# Designing a minibinder against alkylmercury lyase

An isoleucine on a beta strand sits at the centre of this site on alkylmercury lyase from Granulosicoccus sp., and a 71-residue minibinder surrounds it with side chains. Every structure and effect described here comes from computer prediction rather than experiment.

Target sequence: MLIQLLVFEGCPMAEPARENLKEALTTCGIDTFEEIDILDSKSPEELRGWGSPTILVNGQDISGHKKGGGVSCRIYNMPGGVPDVQSIVNSLRNNAQ

Starting binder: GGYRFEVEFAEHSMVLKIYDRLKQLDVRDVAKNPVVVIDLENNMMWVESDEPFTAEMHERIIDRLLKILNQ

In silico complex, binder last:
Amino acid sequence: MLIQLLVFEGCPMAEPARENLKEALTTCGIDTFEEIDILDSKSPEELRGWGSPTILVNGQDISGHKKGGGVSCRIYNMPGGVPDVQSIVNSLRNNAQ
Amino acid sequence: GGYRFEVEFAEHSMVLKIYDRLKQLDVRDVAKNPVVVIDLENNMMWVESDEPFTAEMHERIIDRLLKILNQ
């Protein structure tokens, strides 16, 4: 299972999302993910259509949203503005089956 | 001035809420000569500034957006 966290430096949502992803992974017994800086000149250009933060599992956005219009800071429809731990856990478990 | 901080809203209802409450979004103390643009069709907005954005400026803008969205 390939898990990718897409972020850019200076996105205020990146750290809360990273913290929630790490907690969800721990809950699911998963110990690794790939973090990608979408503003890094060496990162794949095709990932730049996803805003920061985005969590992909096997290339699919865990929130079911599609690529946006470019590099942006994404605000999710959650009180904290990022995917919460339980939402991430649910998506990881659904993709493990 | 050609500096921009772009924000994408995950759902259309969110950008509508920001547009409806746009008078509550004051960024004049955060960015230099700011312009706020709302793109309803693409669920996007951005703040333009005459100065480069810092991490602190990004945080302040996001905090204000979250406060409006959580009303």

That isoleucine is the target's Ile75. The binder's first strand pairs with the target's Cys73 and Ile75 through backbone hydrogen bonds, the following loop meets target Tyr76 and Asn77, and the binder's second helix lies over target Pro12. Each step makes substitutions in the parent, the best design so far, and is compared with it.

## 1. F9L

Binder Phe9, on the first strand, packs against target Ile75. With leucine here, the design scores far below the parent and has no reliable binding pose. Leucine is also hydrophobic, so the size or flat shape of the ring probably matters.

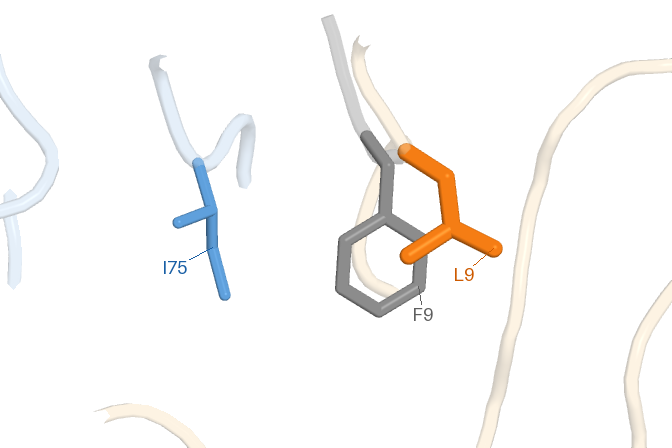
F9L near target Ile75, overlaid on the parent's pose, with the old side chain gray, the new one orange and target residues blue. In every panel, a dashed line is a polar contact in that particular model; the text goes by what most predictions agree on, which may be fewer bonds.

## 2. E8R/E11A

Binder Glu8 forms backbone hydrogen bonds with target Cys73 and Ile75 and a salt bridge with Arg74, while binder Glu11 hydrogen-bonds to target Asn77. The pair scores far below the parent, and its placement is uncertain. Arginine may repel Arg74 and alanine has no side-chain hydrogen bond to offer, but the two effects cannot be separated.

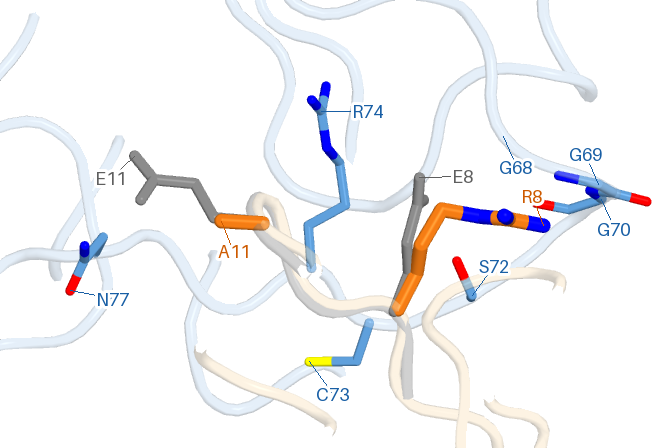
E8R/E11A overlaid on the parent's pose, near target Ser72, Cys73, Arg74 and Asn77.

## 3. E11I

In the binder's loop, Glu11 both packs on and hydrogen-bonds to target Asn77. Isoleucine alone takes the design far below the parent, leaving no dependable pose. A branched hydrocarbon probably suits this polar neighbour poorly, and it may also constrain the loop.

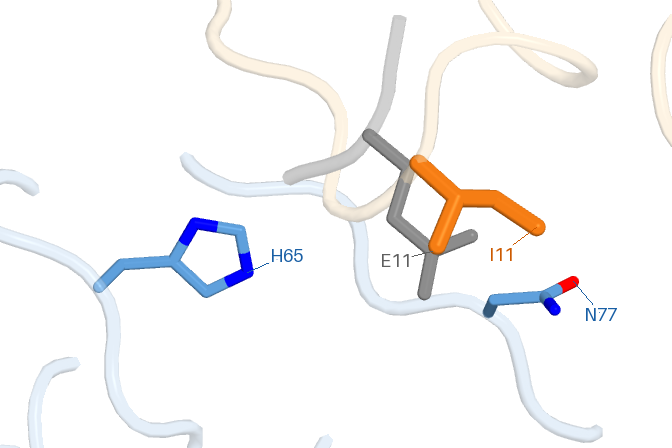
E11I with target His65 and Asn77.

## 4. E6D/A10Q

Binder Glu6 rests on target Ser72 and bonds to the Cys73 backbone. Binder Ala10 bonds to the backbone of target Ile75 and packs on Tyr76. This variant scores far below the parent, without a settled pose. Glutamine may crowd the end of the strand pairing, though aspartate, a poor strand former, could contribute.

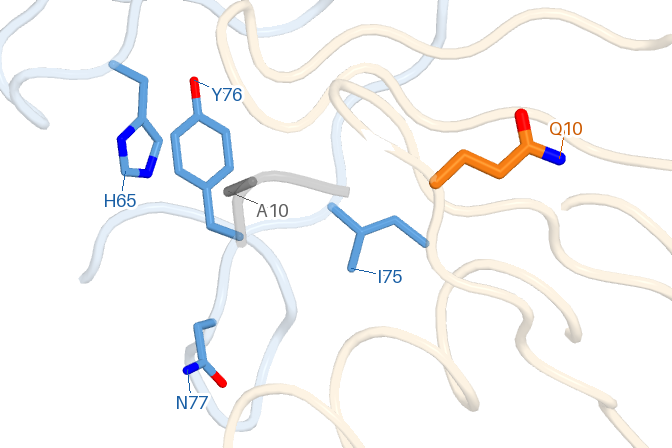
A10Q overlaid on the parent's pose, beside target His65, Ile75, Tyr76 and Asn77.

## 5. E59V/L66N

On the binder's second helix, Glu59 packs on target Pro12, and Leu66 only grazes target Ile75, Gly80 and Gly81. The result falls far below the parent, and no trustworthy complex emerges. Both new residues favor helices less than the old ones, so the cause may lie partly in the binder's fold.

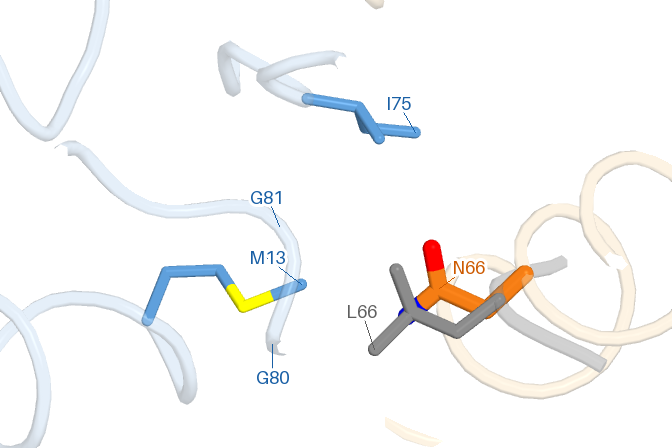
L66N near target Met13, Ile75, Gly80 and Gly81.

## 6. Y19K/N70S

Binder Tyr19, on the first helix, and Asn70, at the end of the second, have no lasting contact with the target. The variant scores above the parent and replaces it. Neither new residue touches the target steadily, and binder Ile62 loses its contact with target Met13. The contacts do not explain the gain.

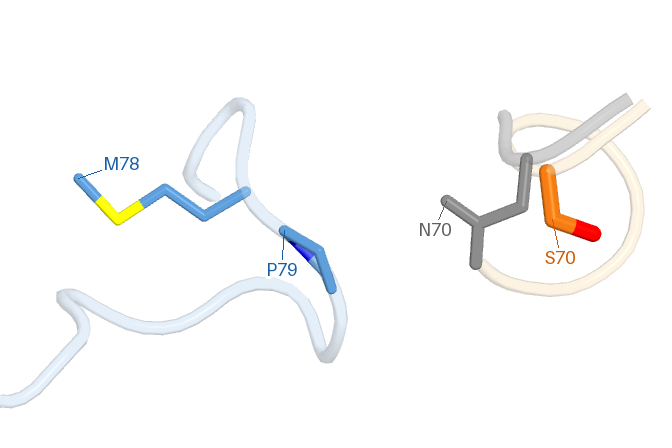
N70S with target Met78 and Pro79.

## 7. F5Y/A10H

Binder Phe5 packs on target Cys73, and Ala10 lies against target Tyr76 while bonding to the Ile75 backbone. Together the substitutions score far below the parent, with no reliable pose. This is another bulky residue at position 10, which suggests limited room, although tyrosine's hydroxyl may also be unwelcome near Cys73.

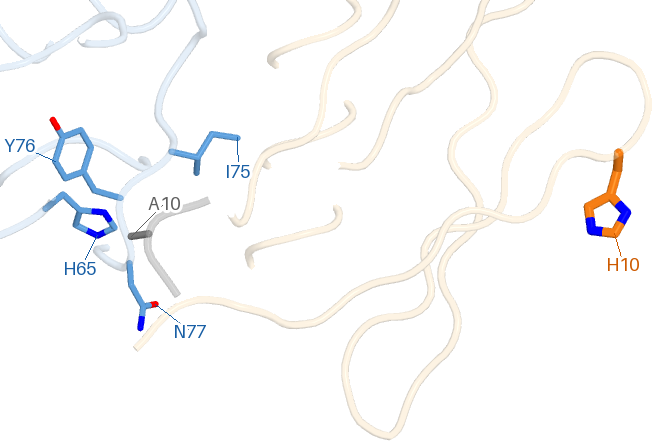
A10H overlaid on the parent's pose, beside target His65, Ile75, Tyr76 and Asn77.

## 8. E6G/L66K

Binder Glu6 pairs with target Cys73 and touches Ser72, and in this parent Leu66 packs on target Met13 and Gly80. The design lands far below the parent and cannot be placed with confidence. Glycine may loosen the strand, or lysine may bring charge into a nonpolar contact.

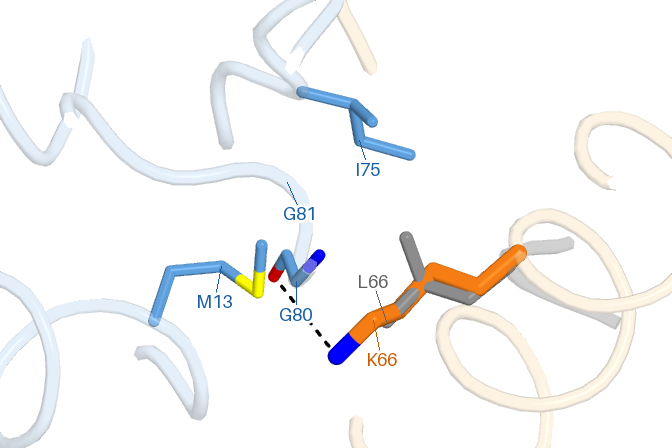
L66K near target Met13, Ile75, Gly80 and Gly81.

## 9. F9Q

Binder Phe9 still lies against target Ile75. Glutamine scores far below the parent, again without a dependable pose. Since neither an aliphatic nor a polar side chain stands in for it, the ring is likely needed to cover Ile75, to support the binder's core, or both.

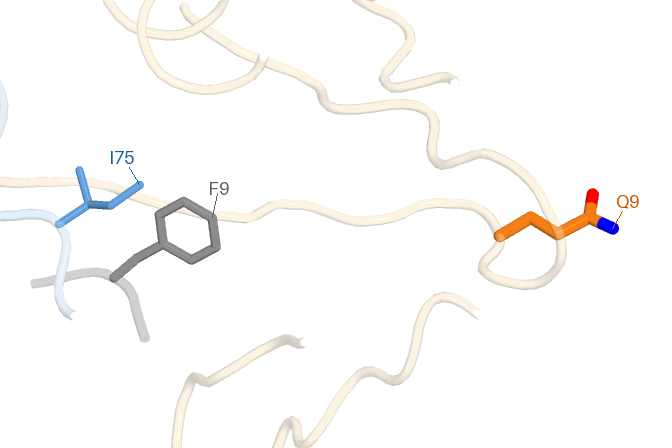
F9Q overlaid on the parent's pose, next to target Ile75.

## 10. E8I/L65I

In this parent, binder Glu8 holds target Cys73 and Ile75 through its backbone, and binder Leu65 packs on Ile75. The double substitution scores far below the parent. Yet Ile8 keeps the backbone bonds and packs on target Ser72 and Arg74, Ile65 still reaches Ile75, and binder Glu6 gains a hydrogen bond to Ser72. Lost polarity at 8 or beta branching in the helix at 65 may outweigh these contacts.

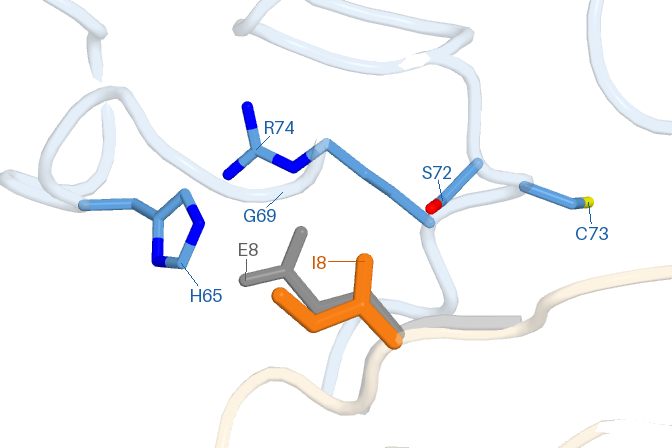
E8I with target His65, Ser72, Cys73 and Arg74.

## 11. E59S/I62D

Binder Glu59 now only brushes target Pro12, whereas Ile62 packs on target Pro12, Cys73 and Ile75. The variant scores far below the parent, and its pose is unresolved. Burying aspartate's charge among those nonpolar residues is the likelier cause, though serine is not tested separately.

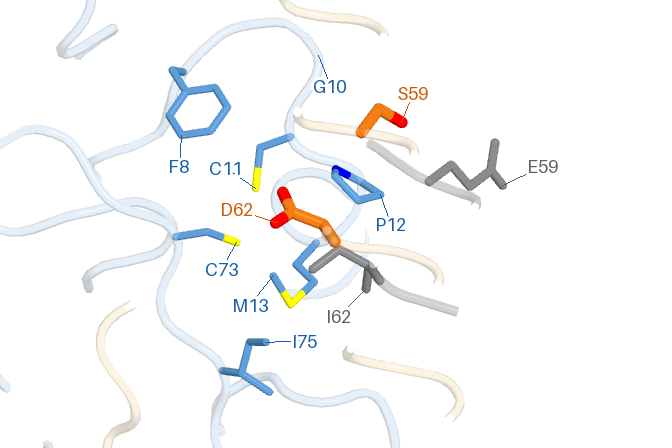
I62D and E59S with target Pro12, Met13, Cys73 and Ile75.

## 12. E6V

Binder Glu6 packs on target Ser72 and bonds to the Cys73 backbone. Valine scores above the parent and is carried forward. It keeps both contacts, and binder Glu8 gains a hydrogen bond to Ser72. Valine's preference for beta strands may steady the pairing.

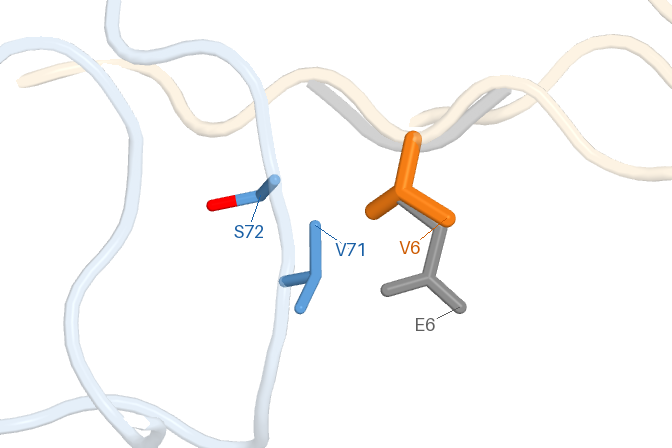
E6V beside target Val71 and Ser72.

## 13. E11A/I62L

Binder Glu11 packs on target Asn77, and Ile62 touches target Pro12, Met13, Cys73 and Ile75. This combination ends up far below the parent. Leu62 keeps all those partners, but Ala11 hardly reaches Asn77. Binder Ala10 and Ala55 pick up contacts with target Asn77 and Gly10 respectively, while binder His58 loses its hydrogen bond to the Gly10 backbone. Step 3 makes the loss of Glu11 a plausible cause, without clearing leucine.

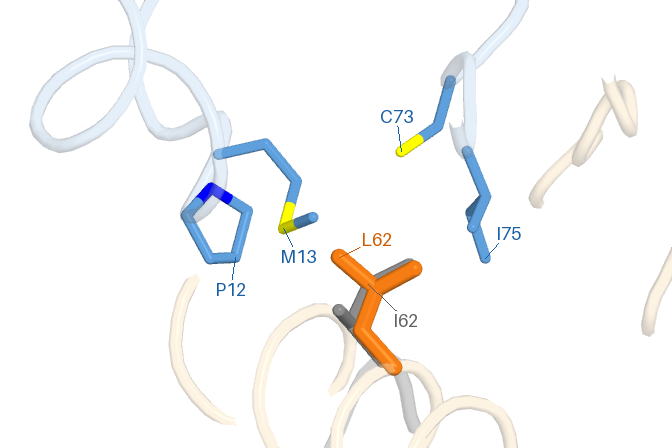
I62L among target Pro12, Met13, Cys73 and Ile75.

## 14. H58M/E59Q

Binder His58 hydrogen-bonds to the backbone of target Gly10, and both it and Glu59 pack on target Pro12. The new design scores above the parent and takes its place. Met58 gives up the hydrogen bond but packs on target Phe8 as well as Pro12, and Gln59 stays on Pro12. Binder Ala55 now meets target Gly10, while Leu66 leaves target Met13. Flexible, nonpolar methionine plausibly suits these rings, although the credit belongs to the pair.

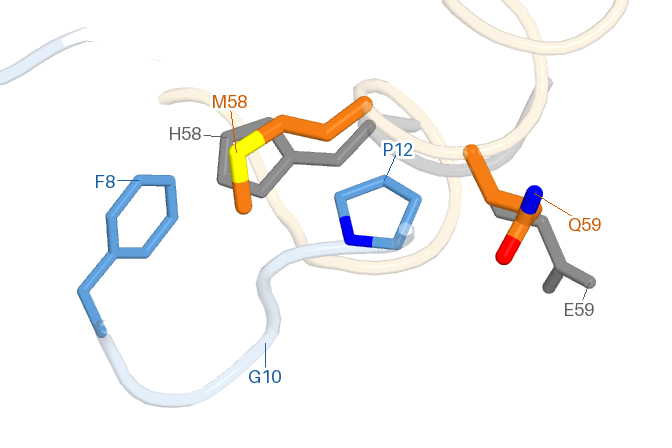
H58M/E59Q with target Phe8, Gly10 and Pro12.

## 15. V6D/Q59A

Binder Val6 touches target Ser72 and pairs with Cys73, while Gln59 rests on target Pro12. The variant scores below the parent. Asp6 retains valine's contacts, but Ala59 scarcely reaches Pro12, so thinner cover of the proline may be the cost.

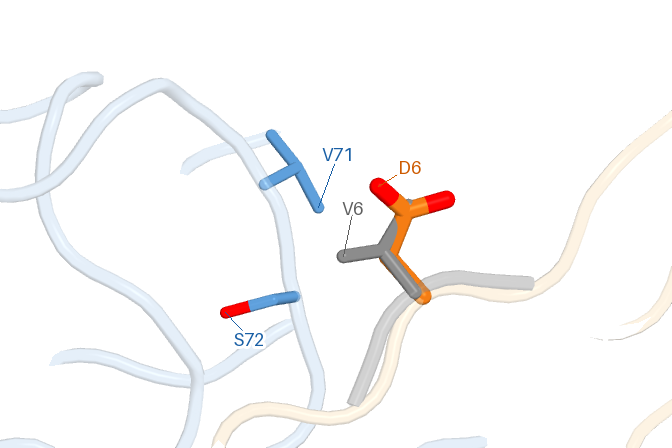
V6D beside target Val71 and Ser72.

## 16. V6D/E56S

Binder Val6, on target Ser72 and Cys73, again becomes aspartate, now alongside a substitution at Glu56, a helix residue with no steady target contact. The design scores level with the parent, which is retained. Asp6 keeps both contacts, and Ser56 makes no lasting one. Unless serine compensates, aspartate is tolerated here, so strand preference cannot fully explain step 12. The comparison also points toward Q59A in step 15 and, more loosely, A10Q in step 4.

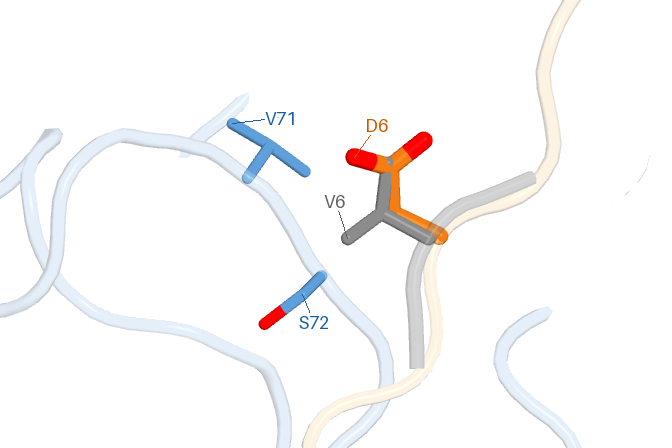
V6D with target Val71 and Ser72.

## 17. E8Q/Q59N

Binder Glu8 hydrogen-bonds to target Ser72 in addition to its backbone pairing, and Gln59 packs on target Pro12. The variant scores about even with the parent, which stays. Gln8 keeps the pairing and trades the Ser72 bond for packing on target His65. Asn59 still touches Pro12, and binder Ile62 loses target Met13. A negative charge at position 8 therefore seems dispensable.

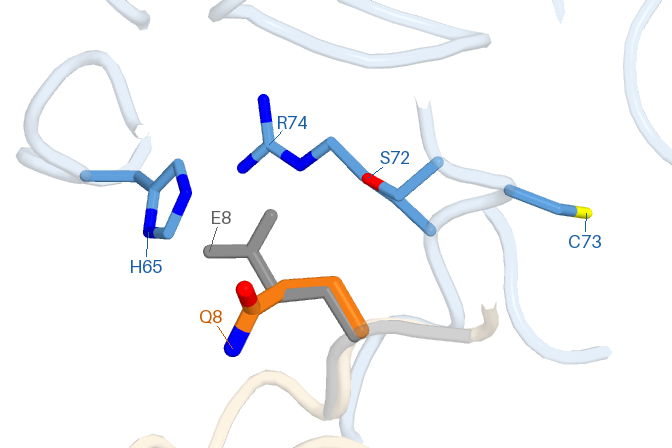
E8Q with target His65, Ser72, Cys73 and Arg74.

## 18. E8Y

Binder Glu8 bonds to target Ser72 and to the backbones of Cys73 and Ile75. Tyrosine scores far below the parent. The backbone bonds survive and the ring packs on target Arg74, but the Ser72 bond is gone. Glutamine also lacks that bond, so the ring's bulk or lower polarity is the more likely problem.

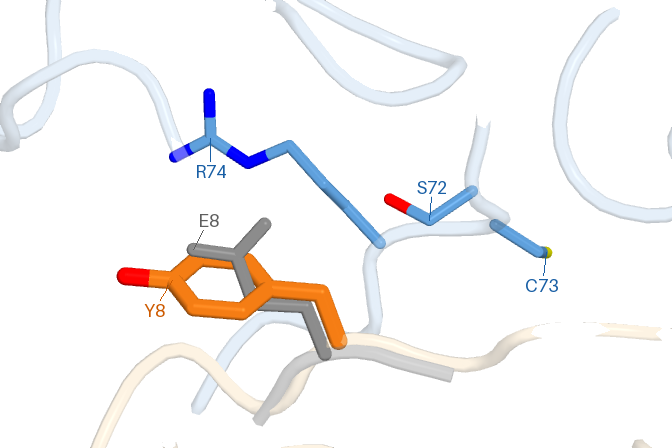
E8Y with target Ser72, Cys73 and Arg74.

## What this target wants

The best design is the one from step 14, carrying E6V/Y19K/H58M/E59Q/N70S. It scores far above the starting binder, and its interface is predicted with confidence.

Final binder: GGYRFVVEFAEHSMVLKIKDRLKQLDVRDVAKNPVVVIDLENNMMWVESDEPFTAEMMQRIIDRLLKILSQ

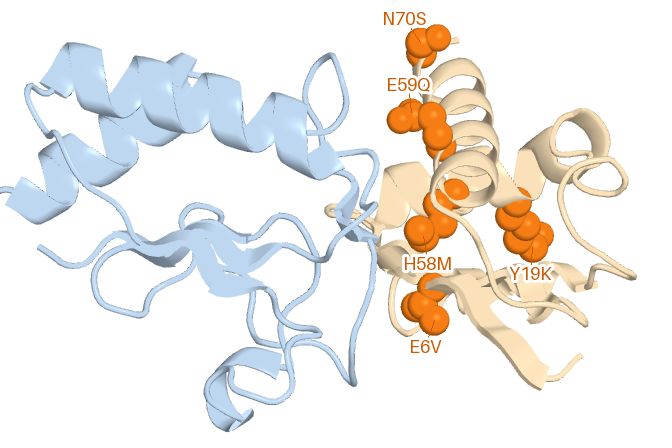
The final complex, with the target pale blue, the binder pale orange and side chains that differ from the start as orange spheres.

The predictions favor a binder strand that pairs with target Cys73 and Ile75 through the backbone at positions 6, 8 and 10. Valine is preferred to glutamate at 6, though aspartate appears tolerated. Position 8 suits glutamate or glutamine, position 10 seems to need a small residue, and glutamate is favored at 11, beside target Asn77.

Around this pairing they favor nonpolar cover. Binder Phe5 lies on target Cys73, and Val7, Phe9, Met14, Ile62 and Leu65 enclose target Ile75, with the Phe9 ring the best supported by single substitutions. Methionine at binder position 58 reaches target Phe8 and Pro12, and glutamine or asparagine at 59 maintains contact with the proline.

The clearest things to avoid are leucine or glutamine at binder position 9, tyrosine at 8 and isoleucine at 11. Paired substitutions argue more tentatively against arginine or isoleucine at 8, bulk at 10, alanine at 11 or 59, charge at 62 and polar residues at 66.